# Tuning a nanobody against a Geomonas thioesterase family protein

The starting design is a nanobody, a single antibody domain with three binding loops (CDR1 to CDR3). Its target is a thioesterase family protein from Geomonas sp., possibly one domain of it.

Target: LSVADMHNAGIIFPVVSIHINYRAPARLDDLLEVETTIVEVRNSAFVAGQRVIRKEDGKLLVEAKVTLACVGEGMKARRLPPELKDLLTSELPTTW

Starting design: QVQLQESGGGLVQAGGSLRLSCAVSGSFSNIIIMDWYRQAPGKQRELVASLFRLGYTLYADSVKGRFTITRDNAKNTVYLQMNSLKPEDTAVYYCHALDYDDGEDDEIYDYWGQGTQVTVSS

The two are predicted to dock like this:
């Protein structure tokens, strides 16, 4: 499943909400790592967690949870395509 | 349940302006997109303008530069400012909303208003 396949199907992902915490500022020339995880998968939406980390010392600079809804062609309501839902579910953290 | 009520339509001379309003009421969770559509007699309904929750807007090519969609969050109202109106803008204009219910159903629902007539005379 690719971005091109979703674009050709007319699927877009408007943001429902963003919950963001600014933990520390970045400094000039900091190397930053963005970690994205899937936090939750729903019928018509999913939640991604994003963390911005400074590589040199591992300091967490920004953390966020973003809820994204699935909207079809012509701005029509729709559920997540089954293939995408399966892919996102496979990215959920495992428990042991 | 979301209710949408349009107002502001009417008769205007070519070159004139109108502002349409769409008041949003009822029980809603997260309105993620508000749109204006229009339908002229004998034609298919077409998207005119969209406003996304975070402020991004889209316009049909035929109205770019003349129409502006905005929202007043305090009043739960979306507006369509229509300037430099042309006879081909004559149509019934419909307000449309997508509501994402992240509570009980976790579904997206679409809602339509009843429409308001805009007539542009030459």
């Amino acid at each position: 499943l690719s971005v091109a396949d979703m674009h050709n199907a007319g699927i877009i992902f408007p943001v429902v909400s963003i919950h963001i915490n600014y933990r520390a500022p970045a400094r000039l020339d900091d190397l930053l790592e963005v970690e994205t995880t899937i936090v939750e998968v729903r019928n018509s939406a999913f939640v991604a967690g994003q963390r911005v980390i400074r590589k040199e010392d591992g300091k967490l600079l920004v953390e966020a949870k973003v809820t994204l809804a699935c909207v079809g062609e012509g701005m029509k309501a729709r559920r997540l395509p089954p293939e995408l839902k399966d892919l996102l579910t496979s990215e959920l953290p495992t428990t042991w | 349940q979301v209710q949408l009520q349009e107002s502001g339509g009417g008769l205007v001379q070519a070159g004139g302006s109108l502002r349409l309003s769409c008041a949003v009421s009822g029980s809603f969770s997260n309105i993620i997109i508000m749109d204006w559509y229009r339908q002229a007699p004998g034609k298919q309904r077409e998207l005119v303008a969209s406003l996304f929750r975070l402020g991004y807007t889209l316009y049909a090519d035929s109205v770019k530069g003349r129409f502006t969609i905005t929202r007043d969050n305090a009043k739960n109202t979306v507006y369509l400012q229509m300037n430099s109106l042309k006879p081909e803008d004559t149509a019934v204009y419909y307000c449309h909303a997508l509501d994402y219910d992240d509570g009980e159903d976790d579904e997206i629902y679409d809602y339509w208003g009843q429409g308001t007539q805009v007539t542009v005379s030459s």

Every structure and change in binding here comes from computation, not from the lab. Residues are numbered sequentially along each chain, without an antibody numbering scheme.

The nanobody sits across a largely nonpolar patch of strands and loops. Its Asn30, Ile32, Arg53 and Tyr100 gather around target Val16, while its Ile33, Phe52 and Leu98 together cover target Ile12, Pro14, Val71, Met75 and Ala77. Framework Tyr37 hydrogen-bonds to the backbone of target Gly74, and the acidic CDR3 reaches target Arg42, Asn43 and Arg79.

Each candidate mutates the nanobody and is compared with the working design, the best one so far.

## 1. Arginine 53 to histidine

Arg53, in CDR2, lies against target Val16 and hydrogen-bonds to its backbone. With histidine here, predicted binding is on par with the working design, which stays. His53 only grazes target Val15 and Val16, so the hydrogen bond appears dispensable.

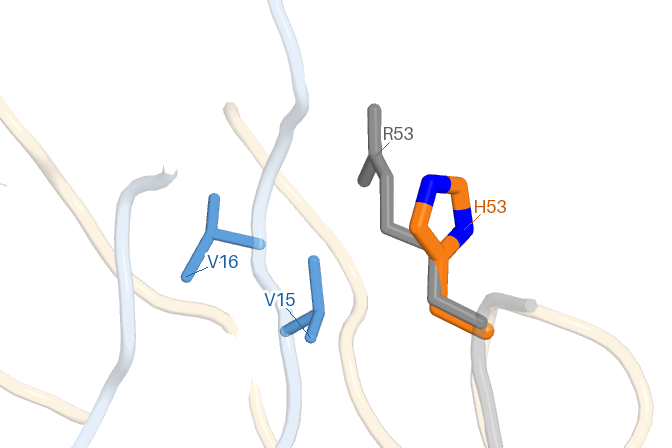
Arginine 53 to histidine beside target Val15 and Val16, with the old side chain gray, the new one orange and target residues blue. Dashes in these pictures mark polar contacts in a single prediction; the discussion ignores those that don't recur across predictions.

## 2. Tyrosine 100 to glutamate, aspartate 110 to glutamate

In CDR3, Tyr100 rests on target Val16 and Ala45 and hydrogen-bonds to target Arg42, while Asp110 brushes target Ala77. Put simply, this candidate is predicted to stick far less tightly, and it is dropped. No reliable pose emerges. Replacing an aromatic ring with a charge on a nonpolar surface is the likelier cause, though neither mutation is isolated.

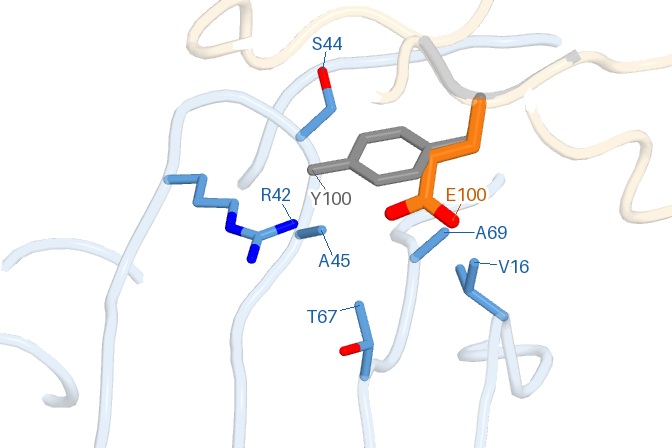
Tyrosine 100 to glutamate, laid onto the earlier design's pose near target Val16, Arg42 and Ala45.

## 3. Isoleucine 32 to leucine, tyrosine 100 to glutamate

Ile32, in CDR1, shares target Val16 with Tyr100. Computed affinity turns out far lower, so the working design stands. Again the nanobody cannot be placed with confidence. Glu100 is common to both losses, which adds to the suspicion and leaves Leu32 hard to judge.

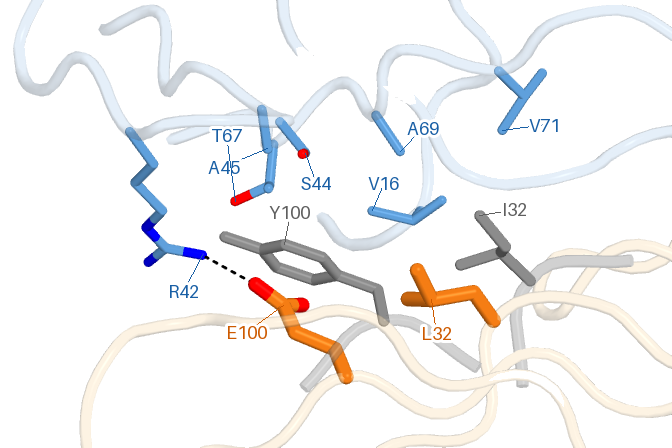
Isoleucine 32 to leucine and tyrosine 100 to glutamate, with target Val16, Arg42, Ala45 and Val71.

## 4. Aspartate 106 to threonine

Asp106, in CDR3, lies against target Arg42 and Asn43 and hydrogen-bonds to the latter's backbone. In silico, threonine should lower affinity sharply, and it is discarded. There is no dependable pose to inspect, but aspartate's charge and shape probably suit this spot, where backbone hydrogen bonding is available beside a positive arginine.

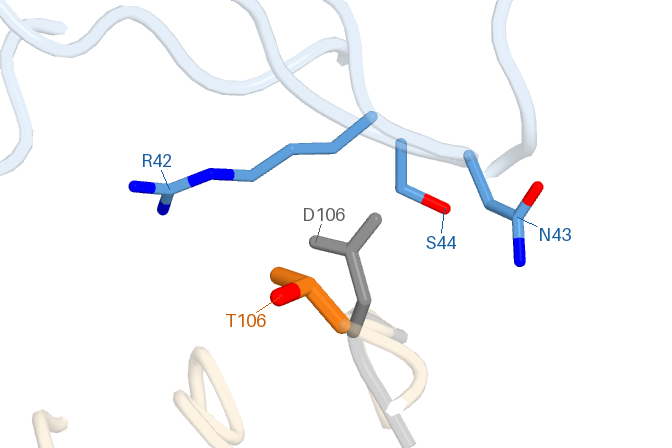
Aspartate 106 to threonine beside target Arg42, Asn43 and Ser44.

## 5. Leucine 54 to methionine

Leu54, in CDR2, contacts target Val15 and Ile18. In predicted binding, the advantage goes to the candidate, which becomes the working design. Met54 keeps Val15 but leaves Ile18. Its flexible, unbranched chain may fit more comfortably, though the contacts alone do not explain the gain.

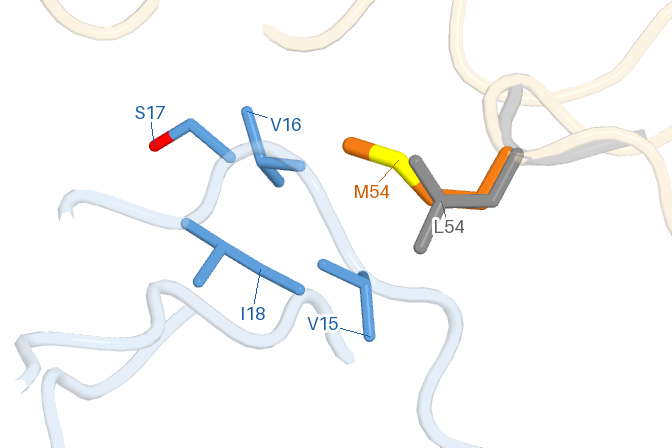
Leucine 54 to methionine along target Val15, Val16, Ser17 and Ile18.

## 6. Asparagine 30 to isoleucine, arginine 53 to lysine

Asn30, in CDR1, touches target Val16, as does Arg53 with its hydrogen bond. The candidate is expected to bind about as well as the working design and is not adopted. Both new side chains meet Val16. Lys53 lacks the hydrogen bond, while the backbone of binder Asp105 gains one to target Asn43, so small changes may be cancelling.

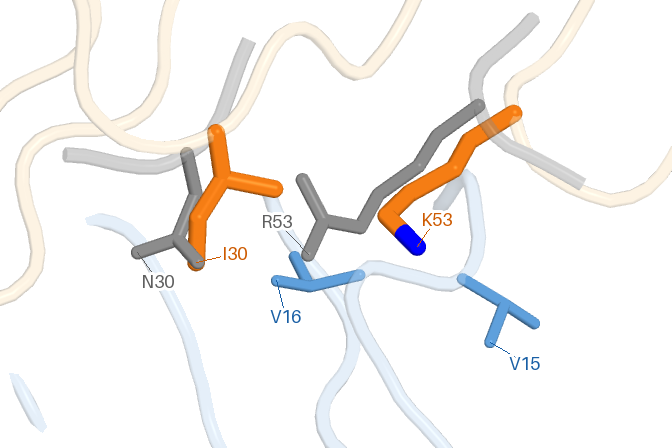
Asparagine 30 to isoleucine and arginine 53 to lysine near target Val15 and Val16.

## 7. Leucine 98 to serine

Leu98, in CDR3, sits against target Val71 and Ala77. Serine makes the nanobody stick much less tightly in the prediction, so leucine stays. No trustworthy pose is found. A small polar side chain probably leaves a gap where leucine fills a nonpolar space.

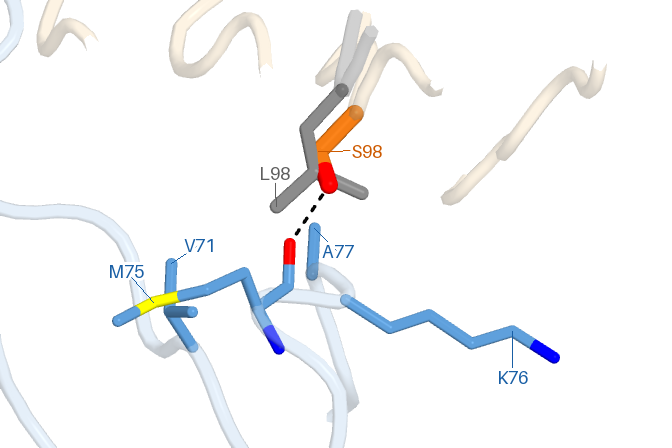
Leucine 98 to serine facing target Val71, Met75 and Ala77.

## 8. Arginine 53 to lysine, aspartate 110 to threonine

Arg53 engages target Val16, and Asp110 skims target Met75, Lys76 and Ala77. Predicted affinity is essentially unchanged, and the working design remains. Lys53 this time reproduces arginine's contacts, plausibly because it is also long and can donate hydrogen bonds. Thr110 makes only glancing contact, and binder Leu98 loses target Ala77.

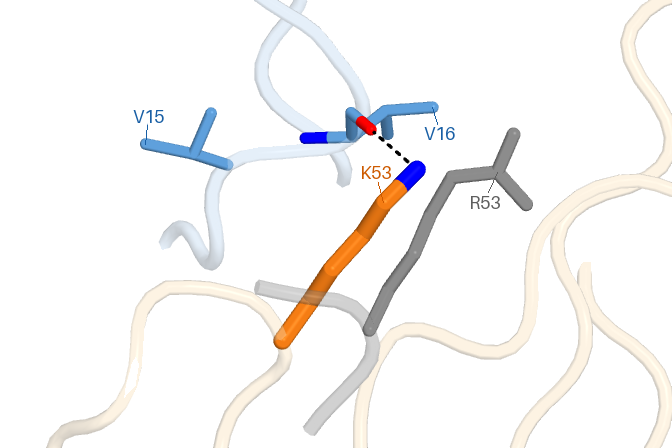
Arginine 53 to lysine beside target Val15 and Val16.

## 9. Aspartate 110 to threonine

Now only Asp110, at the fringe of target Met75 to Ala77, changes. In silico, this should not alter affinity, and it is not kept. Thr110 settles onto target Ala77 as binder Leu98 gives it up, which looks like an even trade.

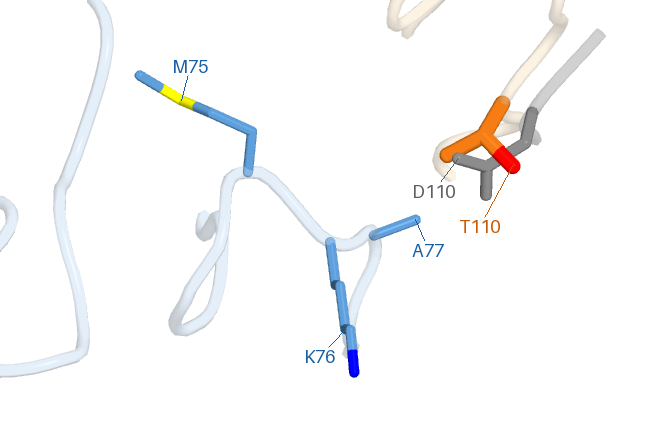
Aspartate 110 to threonine near target Met75, Lys76 and Ala77.

## 10. Leucine 58 to lysine

Leu58, in CDR2, just reaches target Met75. Against the working design, predicted binding is a tie, so leucine remains. Lys58 makes no lasting contact with the target, suggesting that the position is peripheral enough to accept a charge.

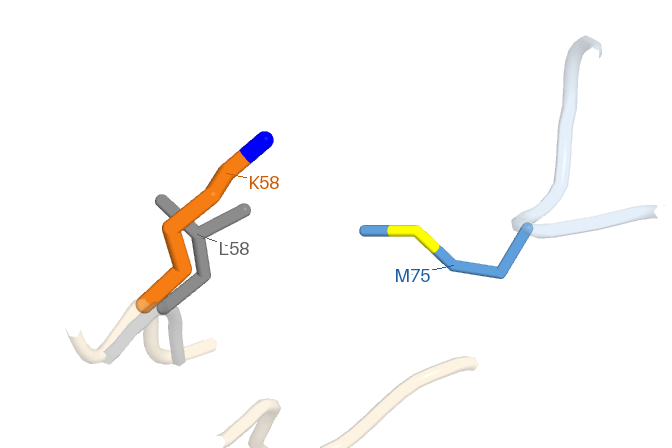
Leucine 58 to lysine near target Met75.

## 11. Leucine 98 to methionine, aspartate 106 to leucine

Leu98 covers target Val71 and Ala77. Asp106 touches target Arg42 and Asn43 and now hydrogen-bonds with both target Asn43 and Ser44. The candidate is predicted to be a far poorer binder and is dropped. Its pose is uncertain. Leucine's side chain cannot make aspartate's hydrogen bonds, which could be enough to explain the loss, but Met98 may contribute.

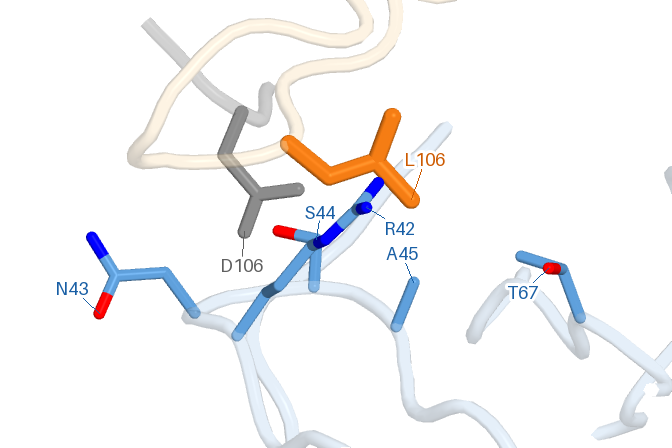
Aspartate 106 to leucine beside target Arg42, Asn43 and Ser44.

## 12. Arginine 53 to lysine

Arg53, the partner of target Val16, now becomes lysine with no accompanying mutation. The nanobody is expected to stick just as before, and arginine is retained. Lys53 preserves both the nonpolar contact and the bond to the target backbone, so the two residues seem interchangeable here.

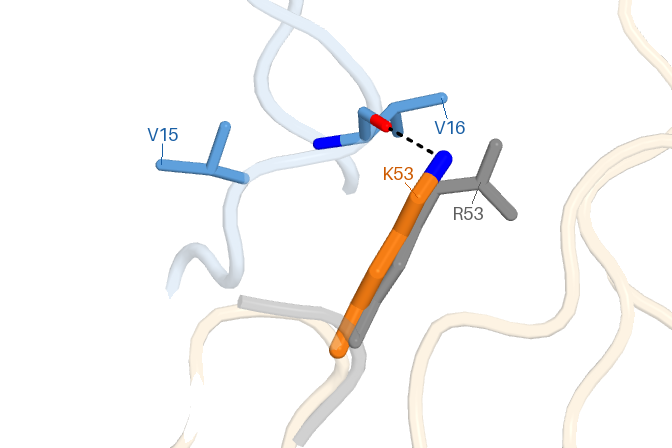
Arginine 53 to lysine with target Val15 and Val16.

## 13. Leucine 98 to isoleucine, aspartate 110 to tyrosine

Both residues face target Ala77, Leu98 closely and Asp110 loosely, and Leu98 also meets target Val71. Modelled affinity turns out far lower, and the pair is discarded. No convincing pose forms. Isoleucine's branch near the backbone may fit badly, or tyrosine may crowd the target loop; the effects cannot be separated.

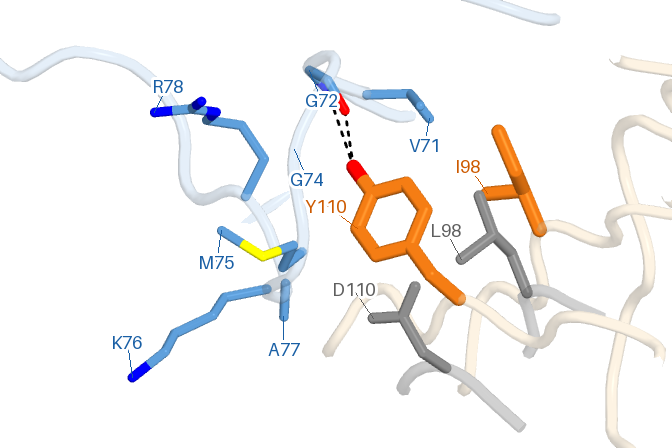
Leucine 98 to isoleucine and aspartate 110 to tyrosine by target Val71, Met75, Lys76 and Ala77.

## 14. Asparagine 30 to isoleucine, aspartate 102 to glutamate

Asn30 rests on target Val16, while Asp102, in CDR3, hardly reaches target Arg42. In silico, the pair should raise affinity, and it joins Met54 in the working design.

Ile30 offers Val16 a nonpolar partner, and the longer Glu102 forms a salt bridge with Arg42. Nearby, binder Asp106 leaves target Asn43 and pairs backbone to backbone with target Ser44, while the backbone of binder Asp105 bonds to Asn43. The salt bridge is a plausible reason, since Ile30 brought no gain in candidate 6, but neither mutation is tested alone.

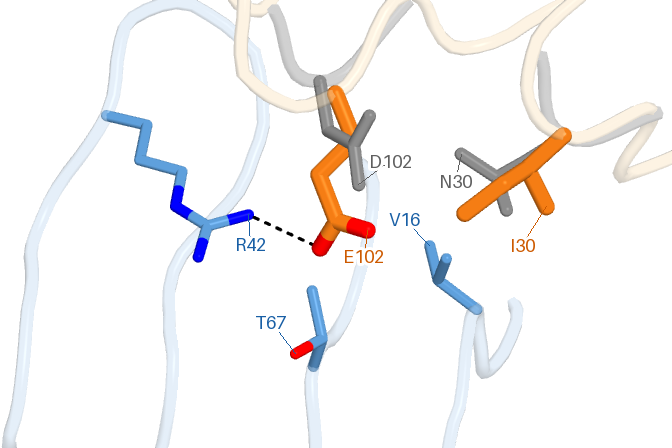
Asparagine 30 to isoleucine and aspartate 102 to glutamate, with target Val16, Arg42 and Thr67.

## 15. Serine 50 to glutamate

Ser50, in CDR2, lightly touches target Met75. The predicted advantage goes to the working design, which stays. Glu50 presses against Met75, but binder Asp35 and Phe52 both lose contact with it. A larger, charged side chain probably displaces better partners for the methionine.

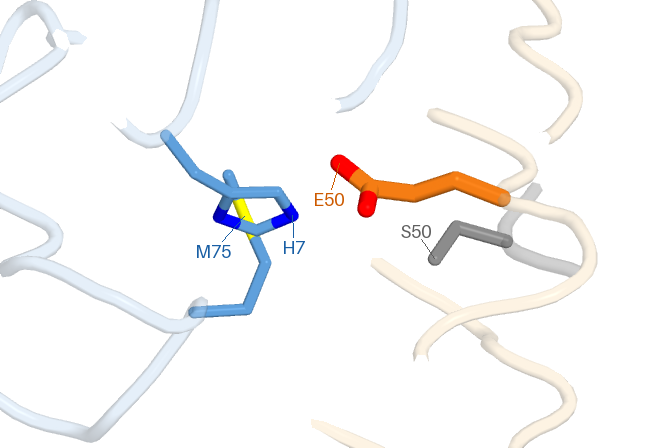
Serine 50 to glutamate near target His7 and Met75.

## 16. Isoleucine 33 to valine, leucine 98 to phenylalanine

Ile33, in CDR1, spans target Pro14 and Val71, and Leu98 spans target Val71 and Ala77. The candidate is predicted to be a poorer binder and is set aside.

Val33 keeps only Pro14, and Phe98 only Val71. Binder Asp35 and Phe52 lose target Met75, and binder Tyr37 loses its bond to target Gly74. New contacts from binder Asp106 to target Ser44 and binder Ile108 to target Val71 apparently cannot compensate. Shrinking one side chain and enlarging the other seems to shift the whole fit.

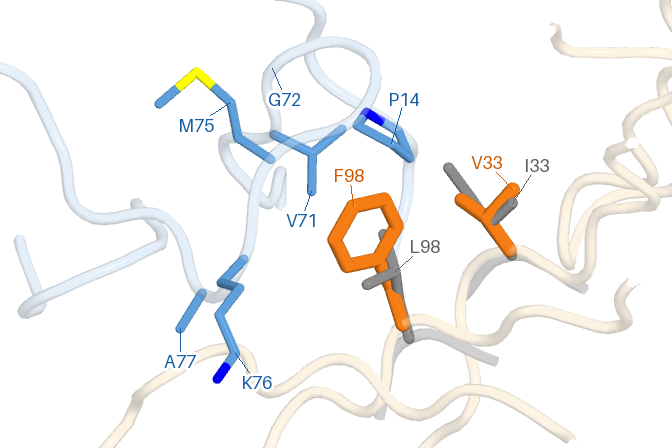
Isoleucine 33 to valine and leucine 98 to phenylalanine, with target Pro14, Val71, Met75 and Ala77.

## 17. Leucine 58 to lysine, aspartate 110 to threonine

Leu58 and Asp110 both skirt target Met75, and Asp110 also brushes target Lys76 and Ala77. Together, the mutations are predicted to make the nanobody stick more tightly, and both enter the working design.

Thr110 rests on Ala77 and Lys58 has no stable partner, while binder Leu98 loses Ala77 and binder Asp35 loses Met75. Each mutation was neutral alone, before Ile30 and Glu102 arrived, so the gain may depend on the pairing or the new background. The contacts do not explain it.

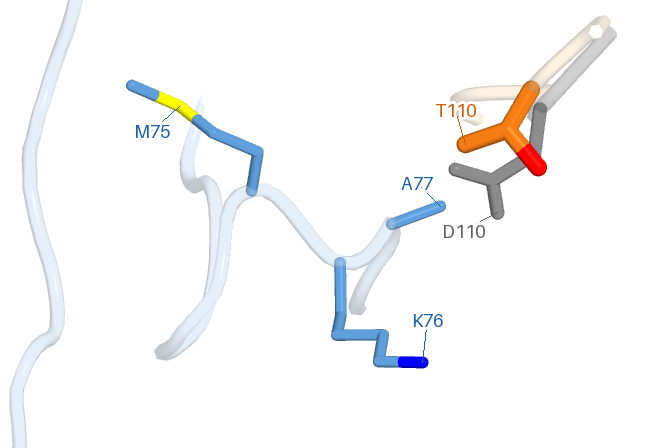
Aspartate 110 to threonine beside target Met75, Lys76 and Ala77.

## 18. Leucine 98 to isoleucine, tyrosine 100 to glutamate

Leu98 now lies on target Val71 and Met75, and Tyr100 still joins target Val16, Ala45 and Arg42. Predicted affinity turns out far lower, so neither mutation is kept. The placement is unreliable. Both mutations appeared in earlier large losses, and either could be disrupting the nonpolar fit.

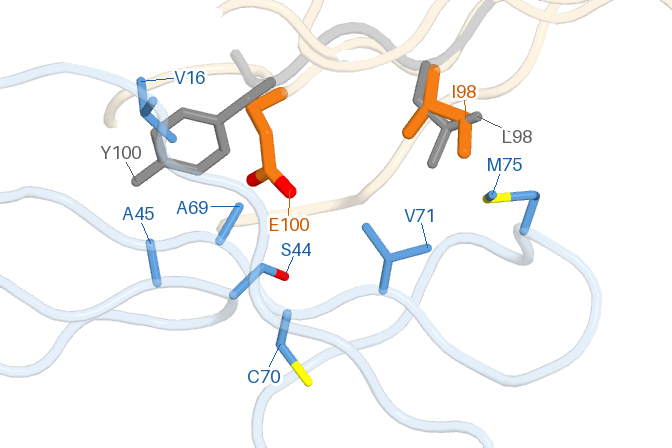
Leucine 98 to isoleucine and tyrosine 100 to glutamate, laid onto the earlier design's pose near target Val16, Ala45, Val71 and Met75.

## 19. Serine 50 to alanine, arginine 53 to glutamine

Ser50 grazes target Met75, and Arg53 holds target Val16. In silico, the pair should lower affinity, and the working design stands.

Ala50 still only grazes Met75, and Gln53 slips back from Val16. Binder Ile33 loses target Pro14, and binder Leu98 loses Met75. Histidine gave up the same contacts at position 53 without penalty, so the wider loosening may matter more, whichever mutation causes it.

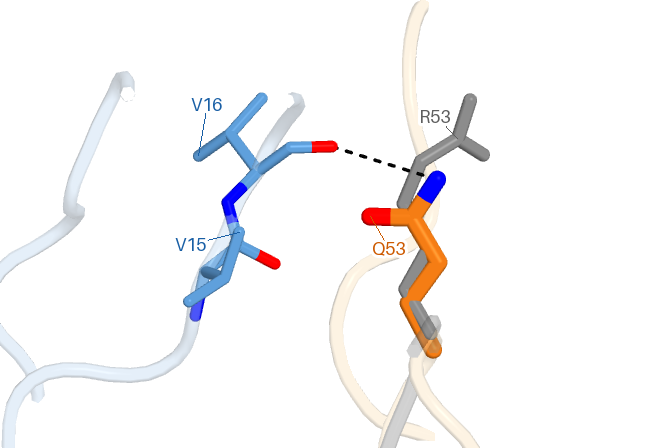
Arginine 53 to glutamine near target Val15 and Val16.

## The resulting design

The best design is candidate 17, carrying Ile30, Met54, Lys58, Glu102 and Thr110. It is predicted to bind far better than the starting design, with a confidently modelled interface.

Final design: QVQLQESGGGLVQAGGSLRLSCAVSGSFSIIIIMDWYRQAPGKQRELVASLFRMGYTKYADSVKGRFTITRDNAKNTVYLQMNSLKPEDTAVYYCHALDYDEGEDDEIYTYWGQGTQVTVSS

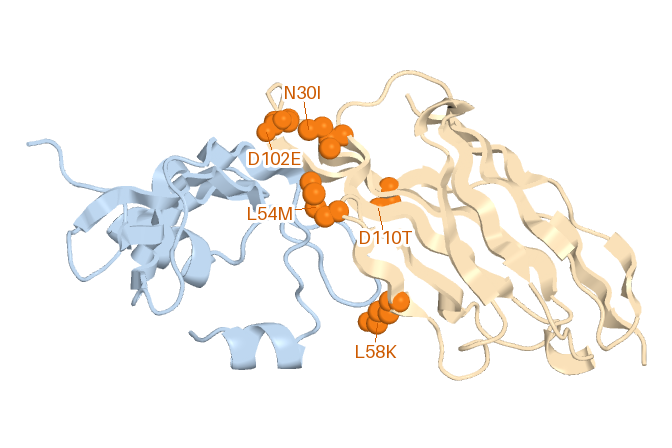
The whole final complex, with the target pale blue, the nanobody pale orange and side chains that differ from the start as orange spheres.

## What this target wants

The predictions favor close nonpolar cover of target Pro14, Val16, Val71 and Met75, supplied by binder Ile30, Ile32, Ile33, Phe52, Leu98 and Tyr100. Leucine suits position 98 and tyrosine position 100: every candidate replacing either fares worse, although only Ser98 is tested alone. Methionine is preferred to leucine at binder position 54, beside target Val15.

Around target Arg42, Asn43, Ser44 and Arg79, they favor acidic, hydrogen-bonding partners. That means keeping binder Asp106, with Glu102 reaching Arg42 and Glu107 pairing with Arg79.

The binder's edges allow more freedom. Position 53 accepts arginine, lysine or histidine, and Lys58 and Thr110 help as a pair in the later design. The changes to avoid are a small polar residue at 98, threonine at 106, glutamate at 50, and probably glutamate at 100 or leucine at 106.